# Fitting a helical minibinder to the strands of CheW

An arginine projects from a strand of the chemotaxis protein CheW, just past two valines and a glutamate, so that opposite charges flank a short hydrophobic stretch. This site, on CheW from Caldilineaceae, was the target for an 80-residue minibinder. The structures and binding outcomes here are all computed, with no affinity measurements behind them.

Target sequence: MQAILFCLDEDEYGFDILSVLEVVRMVALTPLPDRPEWLSGVVNLRGHVIPVIDLRRRLHLPPHMPDLNTPIIIAQSADRPFGVVVDRLDTVIELGGDVVEQLAMPGREQGALVAGLAHLGHRVVKLLNVDALAAAIPVIG

Starting binder: RIRELMTRLRKEFEAVARKMIRDGDFSPEDLLDLLLDLQEKGRDIVRENGPDDEEAREFLRDVLLLWRDFYAELERRRNQ

Predicted structure:
Amino acid sequence: MQAILFCLDEDEYGFDILSVLEVVRMVALTPLPDRPEWLSGVVNLRGHVIPVIDLRRRLHLPPHMPDLNTPIIIAQSADRPFGVVVDRLDTVIELGGDVVEQLAMPGREQGALVAGLAHLGHRVVKLLNVDALAAAIPVIG
Amino acid sequence: RIRELMTRLRKEFEAVARKMIRDGDFSPEDLLDLLLDLQEKGRDIVRENGPDDEEAREFLRDVLLLWRDFYAELERRRNQ
């Protein structure tokens, strides 16, 4: 499978590229009332209101203030688009099945969000479960 | 017709990216800027010609694969 890689804090993460719709730059988000801390707000993207996740907060990582070069990856699960704020884009890689299939069962909350681990030489990449991320987002509108 | 316009845009993207690599020193931010510019131009073409969002999504995947190829070439040059 092919994965888009990105960085959060000191670690690398990735999505299945088939789940990615586009990449955009950080823009001002419209806050939502009575929301989980990790739901940064919504963005209007060509007439579509798209919820945006602060992925650092969703994964319980130290907070980070985004800037004008901070990317937002727009992903989709079951025709529901959502955005994730990441520190920096990395690249797209091809992953062999045996590298991904060695994901143990993490046994924690983060384990439900992490679908697998990929060992790329000296690097370890955490592959995220796009559907699990999307499932927790309140329906908007 | 839309596919033909997208193919021309990909060739322009490749030419610009090849020039950046040939000229040497460029940053990951420069590559991100190039990716975003290509997405915007592709989206404009799709919007002006009225195709559905599926064609736009397929084009984005092609851009991301091109990004992979250029990122891999950049890493190769750093390791030499």
């Amino acid at each position: 499978m092919q994965a888009i890689l990105f960085c959060l804090d000191e670690d690398e993460y990735g999505f299945d590229i088939l789940s990615v719709l586009e990449v955009v730059r950080m823009v001002a988000l419209t806050p939502l009332p009575d929301r989980p801390e990790w739901l940064s707000g919504v963005v209007n993207l060509r007439g579509h209101v798209i919820p945006v996740i602060d992925l650092r907060r969703r994964l319980h990582l130290p907070p980070h203030m985004p800037d004008l070069n901070t990317p937002i990856i727009i992903a989709q699960s079951a025709d529901r688009p959502f955005g994730v704020v990441v520190d920096r884009l990395d690249t797209v890689i091809e992953l062999g099945g045996d590298v991904v299939e060695q994901l143990a069962m993490p046994g924690r909350e983060q384990g439900a969000l992490v679908a697998g681990l990929a060992h790329l030489g000296h690097r370890v990449v955490k592959l995220l479960n796009v559907d699990a991320l999307a499932a927790a987002i309140p329906v908007i509108g | 017709r839309i596919r033909e316009l997208m193919t021309r845009l990909r060739k322009e993207f490749e030419a610009v990216a090849r020039k950046m690599i040939r000229d040497g020193d460029f940053s990951p931010e420069d590559l991100l800027d190039l990716l975003l510019d290509l997405q915007e131009k592709g989206r404009d073409i799709v919007r002006e010609n009225g195709p559905d969002d599926e064609e736009a999504r397929e084009f984005l995947r092609d851009v991301l694969l091109l990004w992979r190829d250029f990122y891999a070439e950049l890493e190769r040059r750093r390791n030499q």

In the starting model, binder helix 2 lay along that strand, with D33 and R43 forming salt bridges to target R25 and E22. Helix 3 covered target I17, L18 and the stretch from D90 to V92. Each variant was made from the best design so far, called the parent, and compared with it.

## Helix 3 and the neighboring strands

R68G removed a helix 3 arginine that had rested against target V92. The modelled interaction got much stronger, and this variant became the parent. G68 made a backbone hydrogen bond to target T91, while binder R61 reached target I17 and binder L65 settled against target Q2 and I17. Glycine usually costs helix stability, but losing the long side chain probably let the helix sit closer.

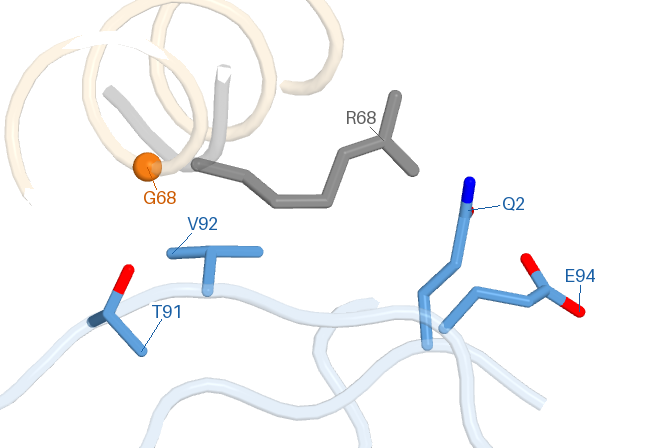
R68G near target Q2, T91, V92 and E94, with the old side chain gray, the new one orange and target residues blue. Each close-up shows one of several predicted models, with close polar atoms joined by dashes; the text follows the consensus of the predictions, so the two can differ.

E29Y/Q39F/R43Q/L64M touched both contact helices. Binder E29 had lain against target N69, and Q39 against target E22 with a hydrogen bond to the V23 backbone. Binder R43 had paired with target E22, close to the like charge of R46, and binder L64 had covered target I17 and V20. The variant scored far below the parent and had no reliable docked position. Giving up both the hydrogen bond and the salt bridge may have hurt, though no single mutation could be blamed.

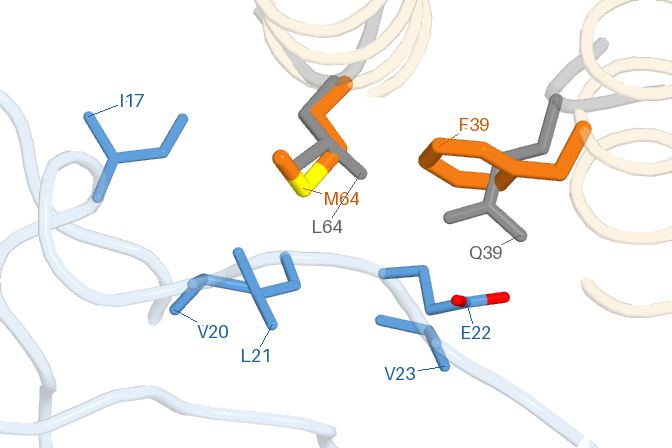
L64M and Q39F with target I17, V20, L21, E22 and V23.

W67E replaced the helix 3 tryptophan lying across target L89, T91 and V92. Predicted affinity was far lower, and the model could not place the binder with confidence. A carboxylate is likely a poor cover for this largely nonpolar patch, especially with the acidic target D90 nearby.

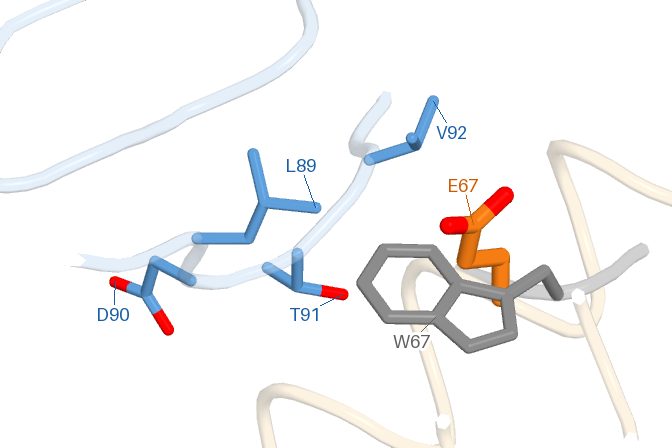
W67E laid onto the parent's pose, beside target L89, D90, T91 and V92.

R57N shortened a helix 3 arginine that only grazed target L21 and Q76. The calculation strongly disfavored it, again finding no convincing pose. Such light contacts do not explain the loss, although asparagine's low helix propensity could have contributed.

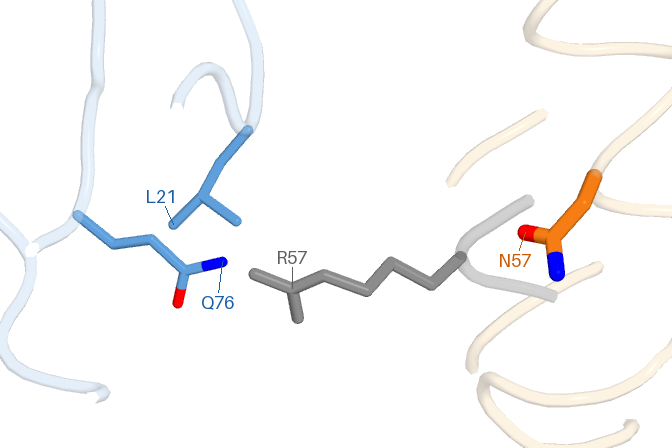
R57N laid onto the parent's pose, near target L21 and Q76.

## Around target N69 and R88

L32F enlarged a helix 2 leucine that sat against target R25, N69 and P71. It was predicted to bind better and was carried forward. The pose shifted, putting F32 on target V24, R25 and N69. Binder E29 moved from target N69 to L68, and binder R57 and L60 picked up target L18 and V20, while binder L35 and L36 left target V23 and R25. The broad ring may have filled the space between strand and loop more fully.

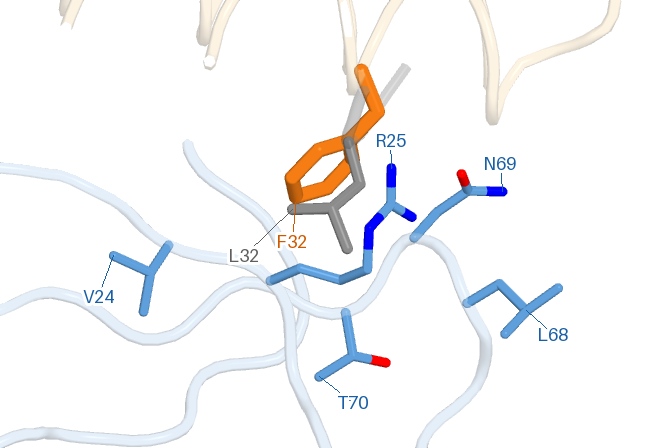
L32F with target V24, R25, L68, N69 and T70, the old binder laid onto the new pose.

Y71R changed a helix 3 tyrosine that, in this parent, hydrogen bonded to the target N69 backbone and leaned on target P71, R88 and L89. The modelled interaction got much weaker, so the tyrosine stayed. The binder docked differently, with R71 against target L21 and bonded to the backbone of V20 and L21. This parent's pose may have depended on the ring, and an arginine in its place would have faced the positive charge of target R88.

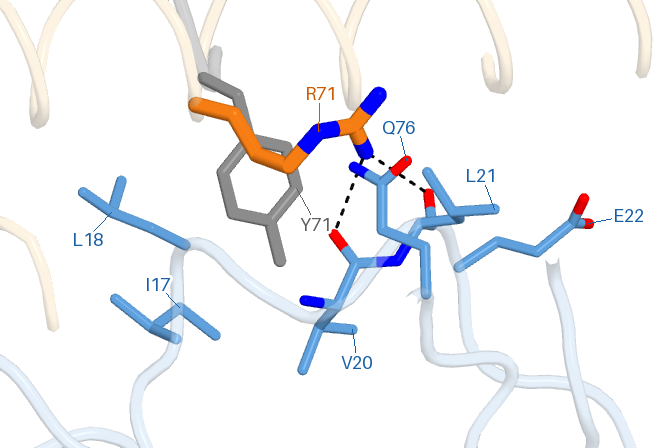
Y71R with target I17, L18, V20, L21, E22 and Q76, the old binder laid onto the new pose.

P28D/E54R combined a helix 2 proline that brushed target N69 with a helix 3 glutamate that had no lasting target contact. The pair scored above the parent and replaced it. In another shifted pose, D28 lay against target R88, binder E29 returned to target N69 with a hydrogen bond, and binder F32 traded target V24 for V23. R54 made no lasting contact. An acid near R88 makes electrostatic sense, but the two mutations were never separated.

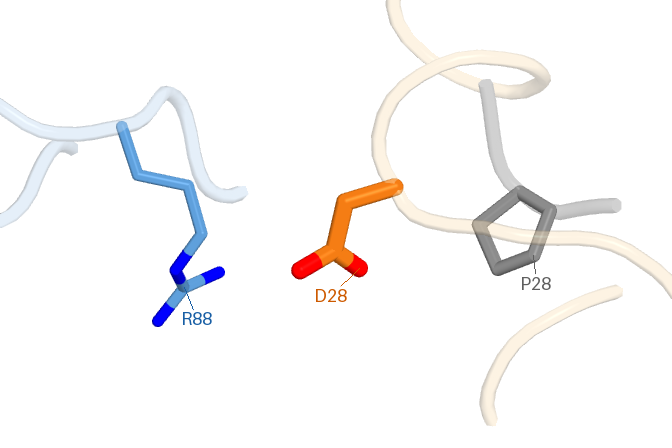
P28D beside target R88, the old binder laid onto the new pose.

E29T/D33Q/L35F/Q39Y ran along helix 2. Binder E29 had hydrogen bonded to target N69, D33 had paired with target R25, L35 had touched target V23, and Q39 had met target E22 and the V23 backbone. Predicted affinity fell sharply. F35 reached target L89 as well as V23, and Y39 kept the backbone bond. However, T29 lost its hold, Q33 only skimmed target R25 and N69, binder D28 left target R88, and binder F32 came off target V23 and R25. The added aromatic surface apparently could not make up for those losses.

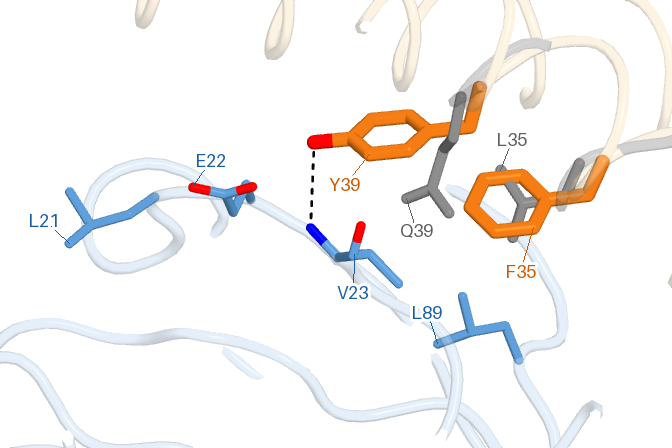
Q39Y and L35F with target L21, E22, V23 and L89, the old binder laid onto the new pose.

## Helix 3 from target D90 to I17

R1M/K41R/Y71R/R77A revisited binder Y71, which now hydrogen bonded to target R88 and D90 and lay on D90 and T91. The other three binder residues had no lasting target contacts. The calculation favored this variant, and it became the parent. R71 formed a salt bridge with target D90, bonded to its backbone and stayed against T91, while the other new residues remained off the interface. Binder L36 gained target V24, though the contacts of binder D28, L64 and G68 with target R88, I17 and T91, respectively, disappeared.

The salt bridge is a tempting explanation, but Y71R was not tested alone in this background. Its contrast with the earlier result suggests that arginine suited this position only when the pose presented it to D90.

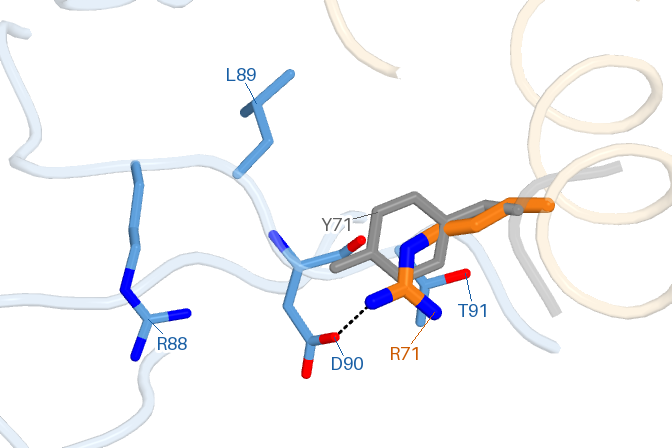
Y71R with target R88, L89, D90 and T91.

L60F enlarged a helix 3 leucine that by now had no persistent target contact. Predicted binding was essentially unchanged, and the parent was kept. The ring just grazed target L21, probably burying too little surface to matter.

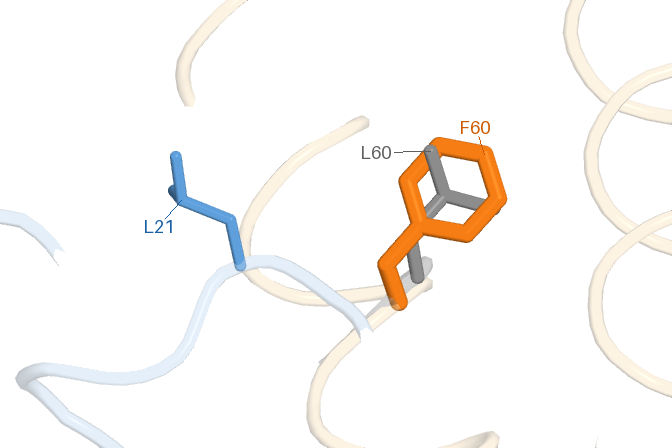
L60F near target L21.

Q39E/R61V/L64M/L65F altered Q39, the binder's link to target E22 and the V23 backbone, along with three helix 3 residues. Binder R61 had covered target I17 and L18, L64 had touched target V20, and L65 had met target Q2 and I17. This variant was predicted to bind far worse and yielded no trustworthy pose. Glutamate lacks glutamine's hydrogen bond donor and would have faced the acidic E22, but the helix 3 changes could also have been responsible.

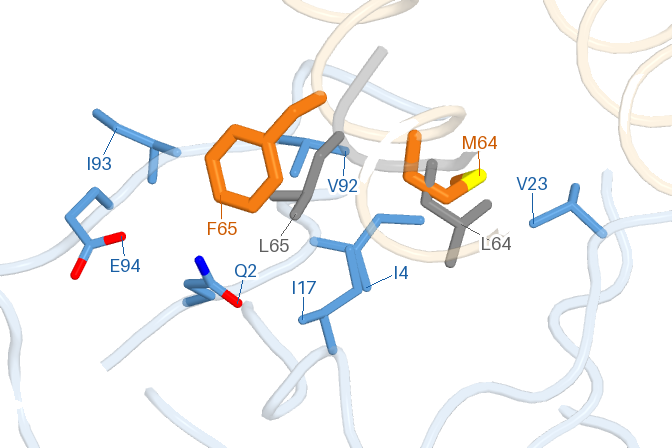
L65F and L64M with target Q2, I4, I17, V23, V92, I93 and E94.

A72S added a hydroxyl at a helix 3 position that did not engage the target. It scored level with the parent and was not kept. The serine also stayed clear of CheW, which likely explains the indifference.

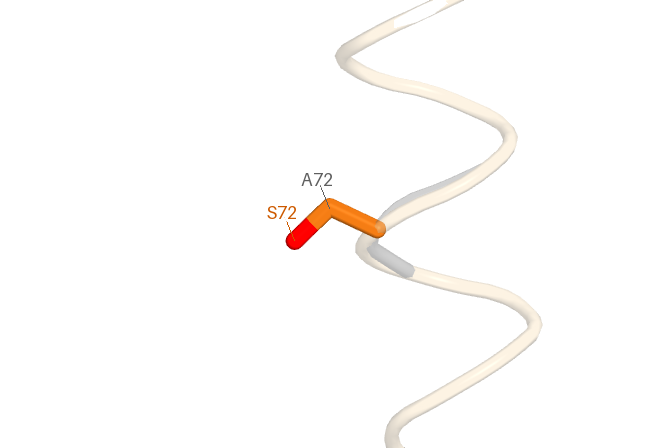
A72S, with no target residue close enough to draw.

L65T put a small polar residue where the binder's leucine had rested on target Q2 and I17. The modelled interaction stayed about as strong, leaving the parent in place. T65 hydrogen bonded to target Q2, and binder L64 regained target I17, so the new contacts seem to have offset the lost one.

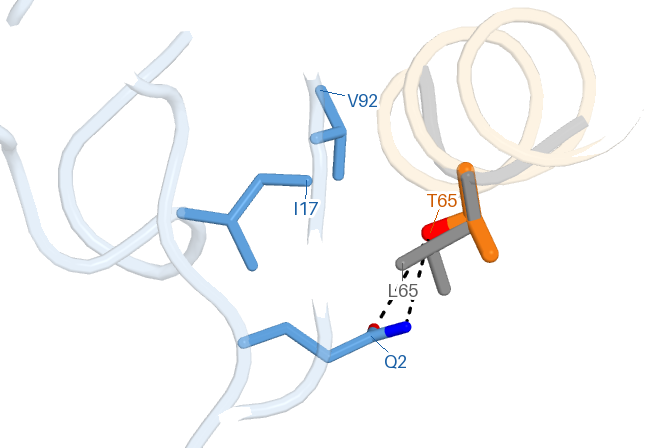
L65T with target Q2, I17 and V92.

K19R/L60F paired a helix 1 mutation with the phenylalanine in helix 3, and neither original residue held a steady target contact. Predicted affinity hardly moved. R19 stayed off the interface and F60 again only brushed target L21, so neither appeared to add anything.

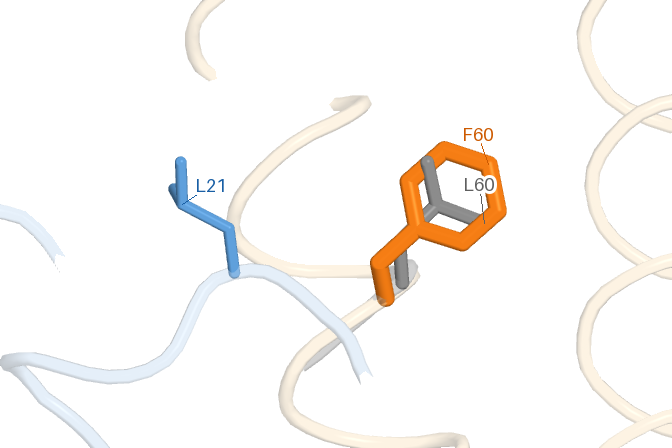
L60F, from the K19R/L60F variant, near target L21.

## Along helix 2 and across to helix 3

V46I added a methyl group to a helix 2 valine with no regular target contact. The calculation had no real preference, and the parent stayed. Binder I46 was likewise out of the target's reach.

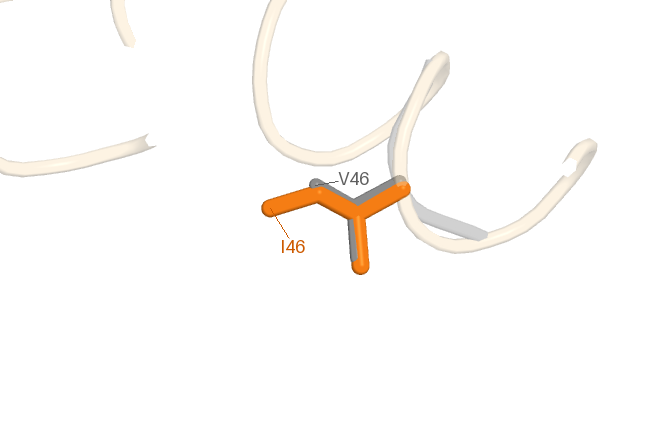
V46I, with no target residue near enough to show.

F32Q/L35W redistributed bulk on helix 2, where F32 had covered target V23, N69, P71 and L89, and L35 had touched target V23. It scored far below the parent. Q32 bonded to the backbone of target N69 and L89, and W35 spread over target I4 and L89 through V92. Binder D37 and E40 paired with target R25, and binder R43 bonded to the target V23 backbone. Meanwhile binder E29, Q39 and W67 lost their packing on target N69, E22 and L89, respectively. Helix 2 seems to have been reseated, and its many new contacts did not amount to a better predicted fit.

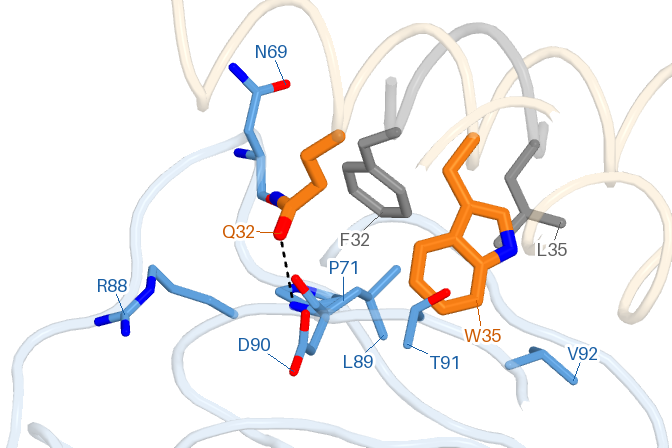
F32Q and L35W with target N69, P71 and R88 through V92.

W67Y put a smaller aromatic in place of the binder tryptophan on target L89, T91 and V92. Predicted binding was about the same, and the tryptophan was retained. Y67 made only glancing contact with target D90 and V92. Full tryptophan coverage therefore seemed dispensable in this parent, and the earlier W67E result may have owed more to charge or to losing the ring altogether.

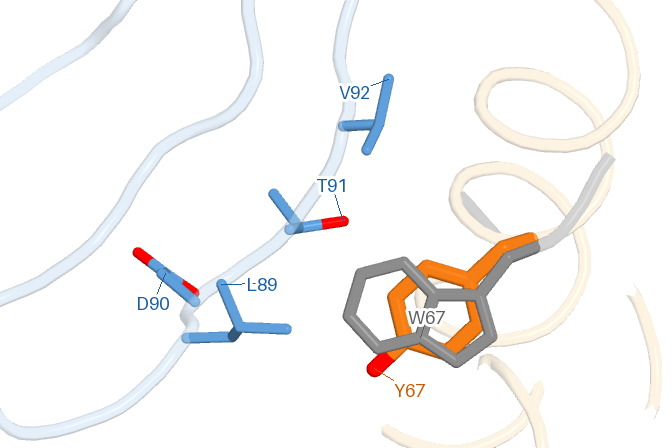
W67Y with target L89, D90, T91 and V92.

L60F/A72S joined two helix 3 mutations at positions lacking stable target contacts. The combination scored on a par with the parent and was set aside. F60 skimmed target L21, S72 stayed free, and binder L64 touched target I17 again, evidently to little effect.

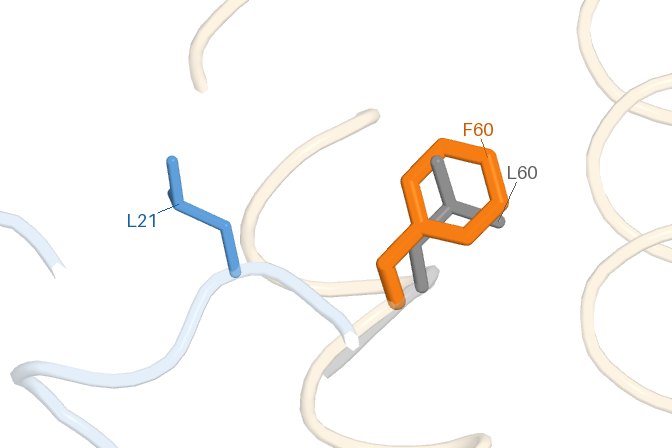
L60F, from the L60F/A72S variant, near target L21.

Q39W replaced only the helix 2 glutamine that lay on target E22 and bonded to the V23 backbone. The modelled interaction became much weaker. W39 rested on target L21 and E22 without that bond. Binder R43 lost its salt bridge to target E22, and binder L36 and W67 came off target V24 and L89. The bulky ring probably disturbed the seating of the whole helix. Every variant that replaced Q39 fared badly, though only this one isolated the position.

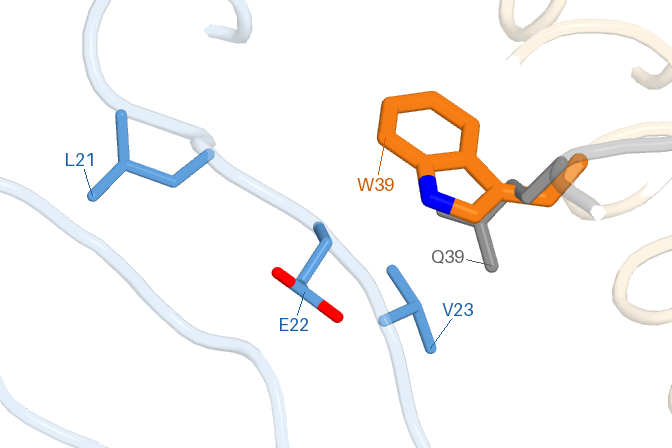
Q39W with target L21, E22 and V23.

## The interface as a whole

The best design was the R1M/K41R/Y71R/R77A variant, which also carried R68G, L32F and P28D/E54R. It had a confidently modelled interface and was predicted to bind far better than the starting binder.

Final binder: MIRELMTRLRKEFEAVARKMIRDGDFSDEDLFDLLLDLQERGRDIVRENGPDDREAREFLRDVLLLWGDFRAELERARNQ

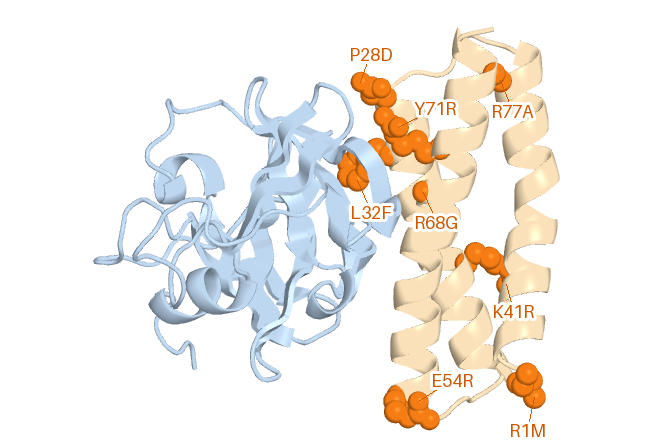
The final complex, with the target pale blue, the binder pale orange and side chains that differ from the start shown as orange spheres.

The predictions favor a helix 2 that matches the target strand from E22 to R25. That means glutamine at binder 39 for the V23 backbone, phenylalanine at 32 between the strand and the N69 loop, and leucines at 35 and 36 over the valines. Binder D33 and R43 supply opposite charges for target R25 and E22, although neither was tested alone.

On helix 3, they favor glycine over arginine at 68, tryptophan or tyrosine at 67, and arginine at 71 provided it can reach target D90. Binder R61 and L64 cover the patch around target I17, L18 and V20, and position 65 accepts leucine or threonine. Conservative changes away from the interface, and extra bulk at 60, bring no predicted gain. The calculations argue against an acid at 67, asparagine in place of R57, tryptophan at 39, and sets of mutations that strip helix 2 of its polar contacts or of F32.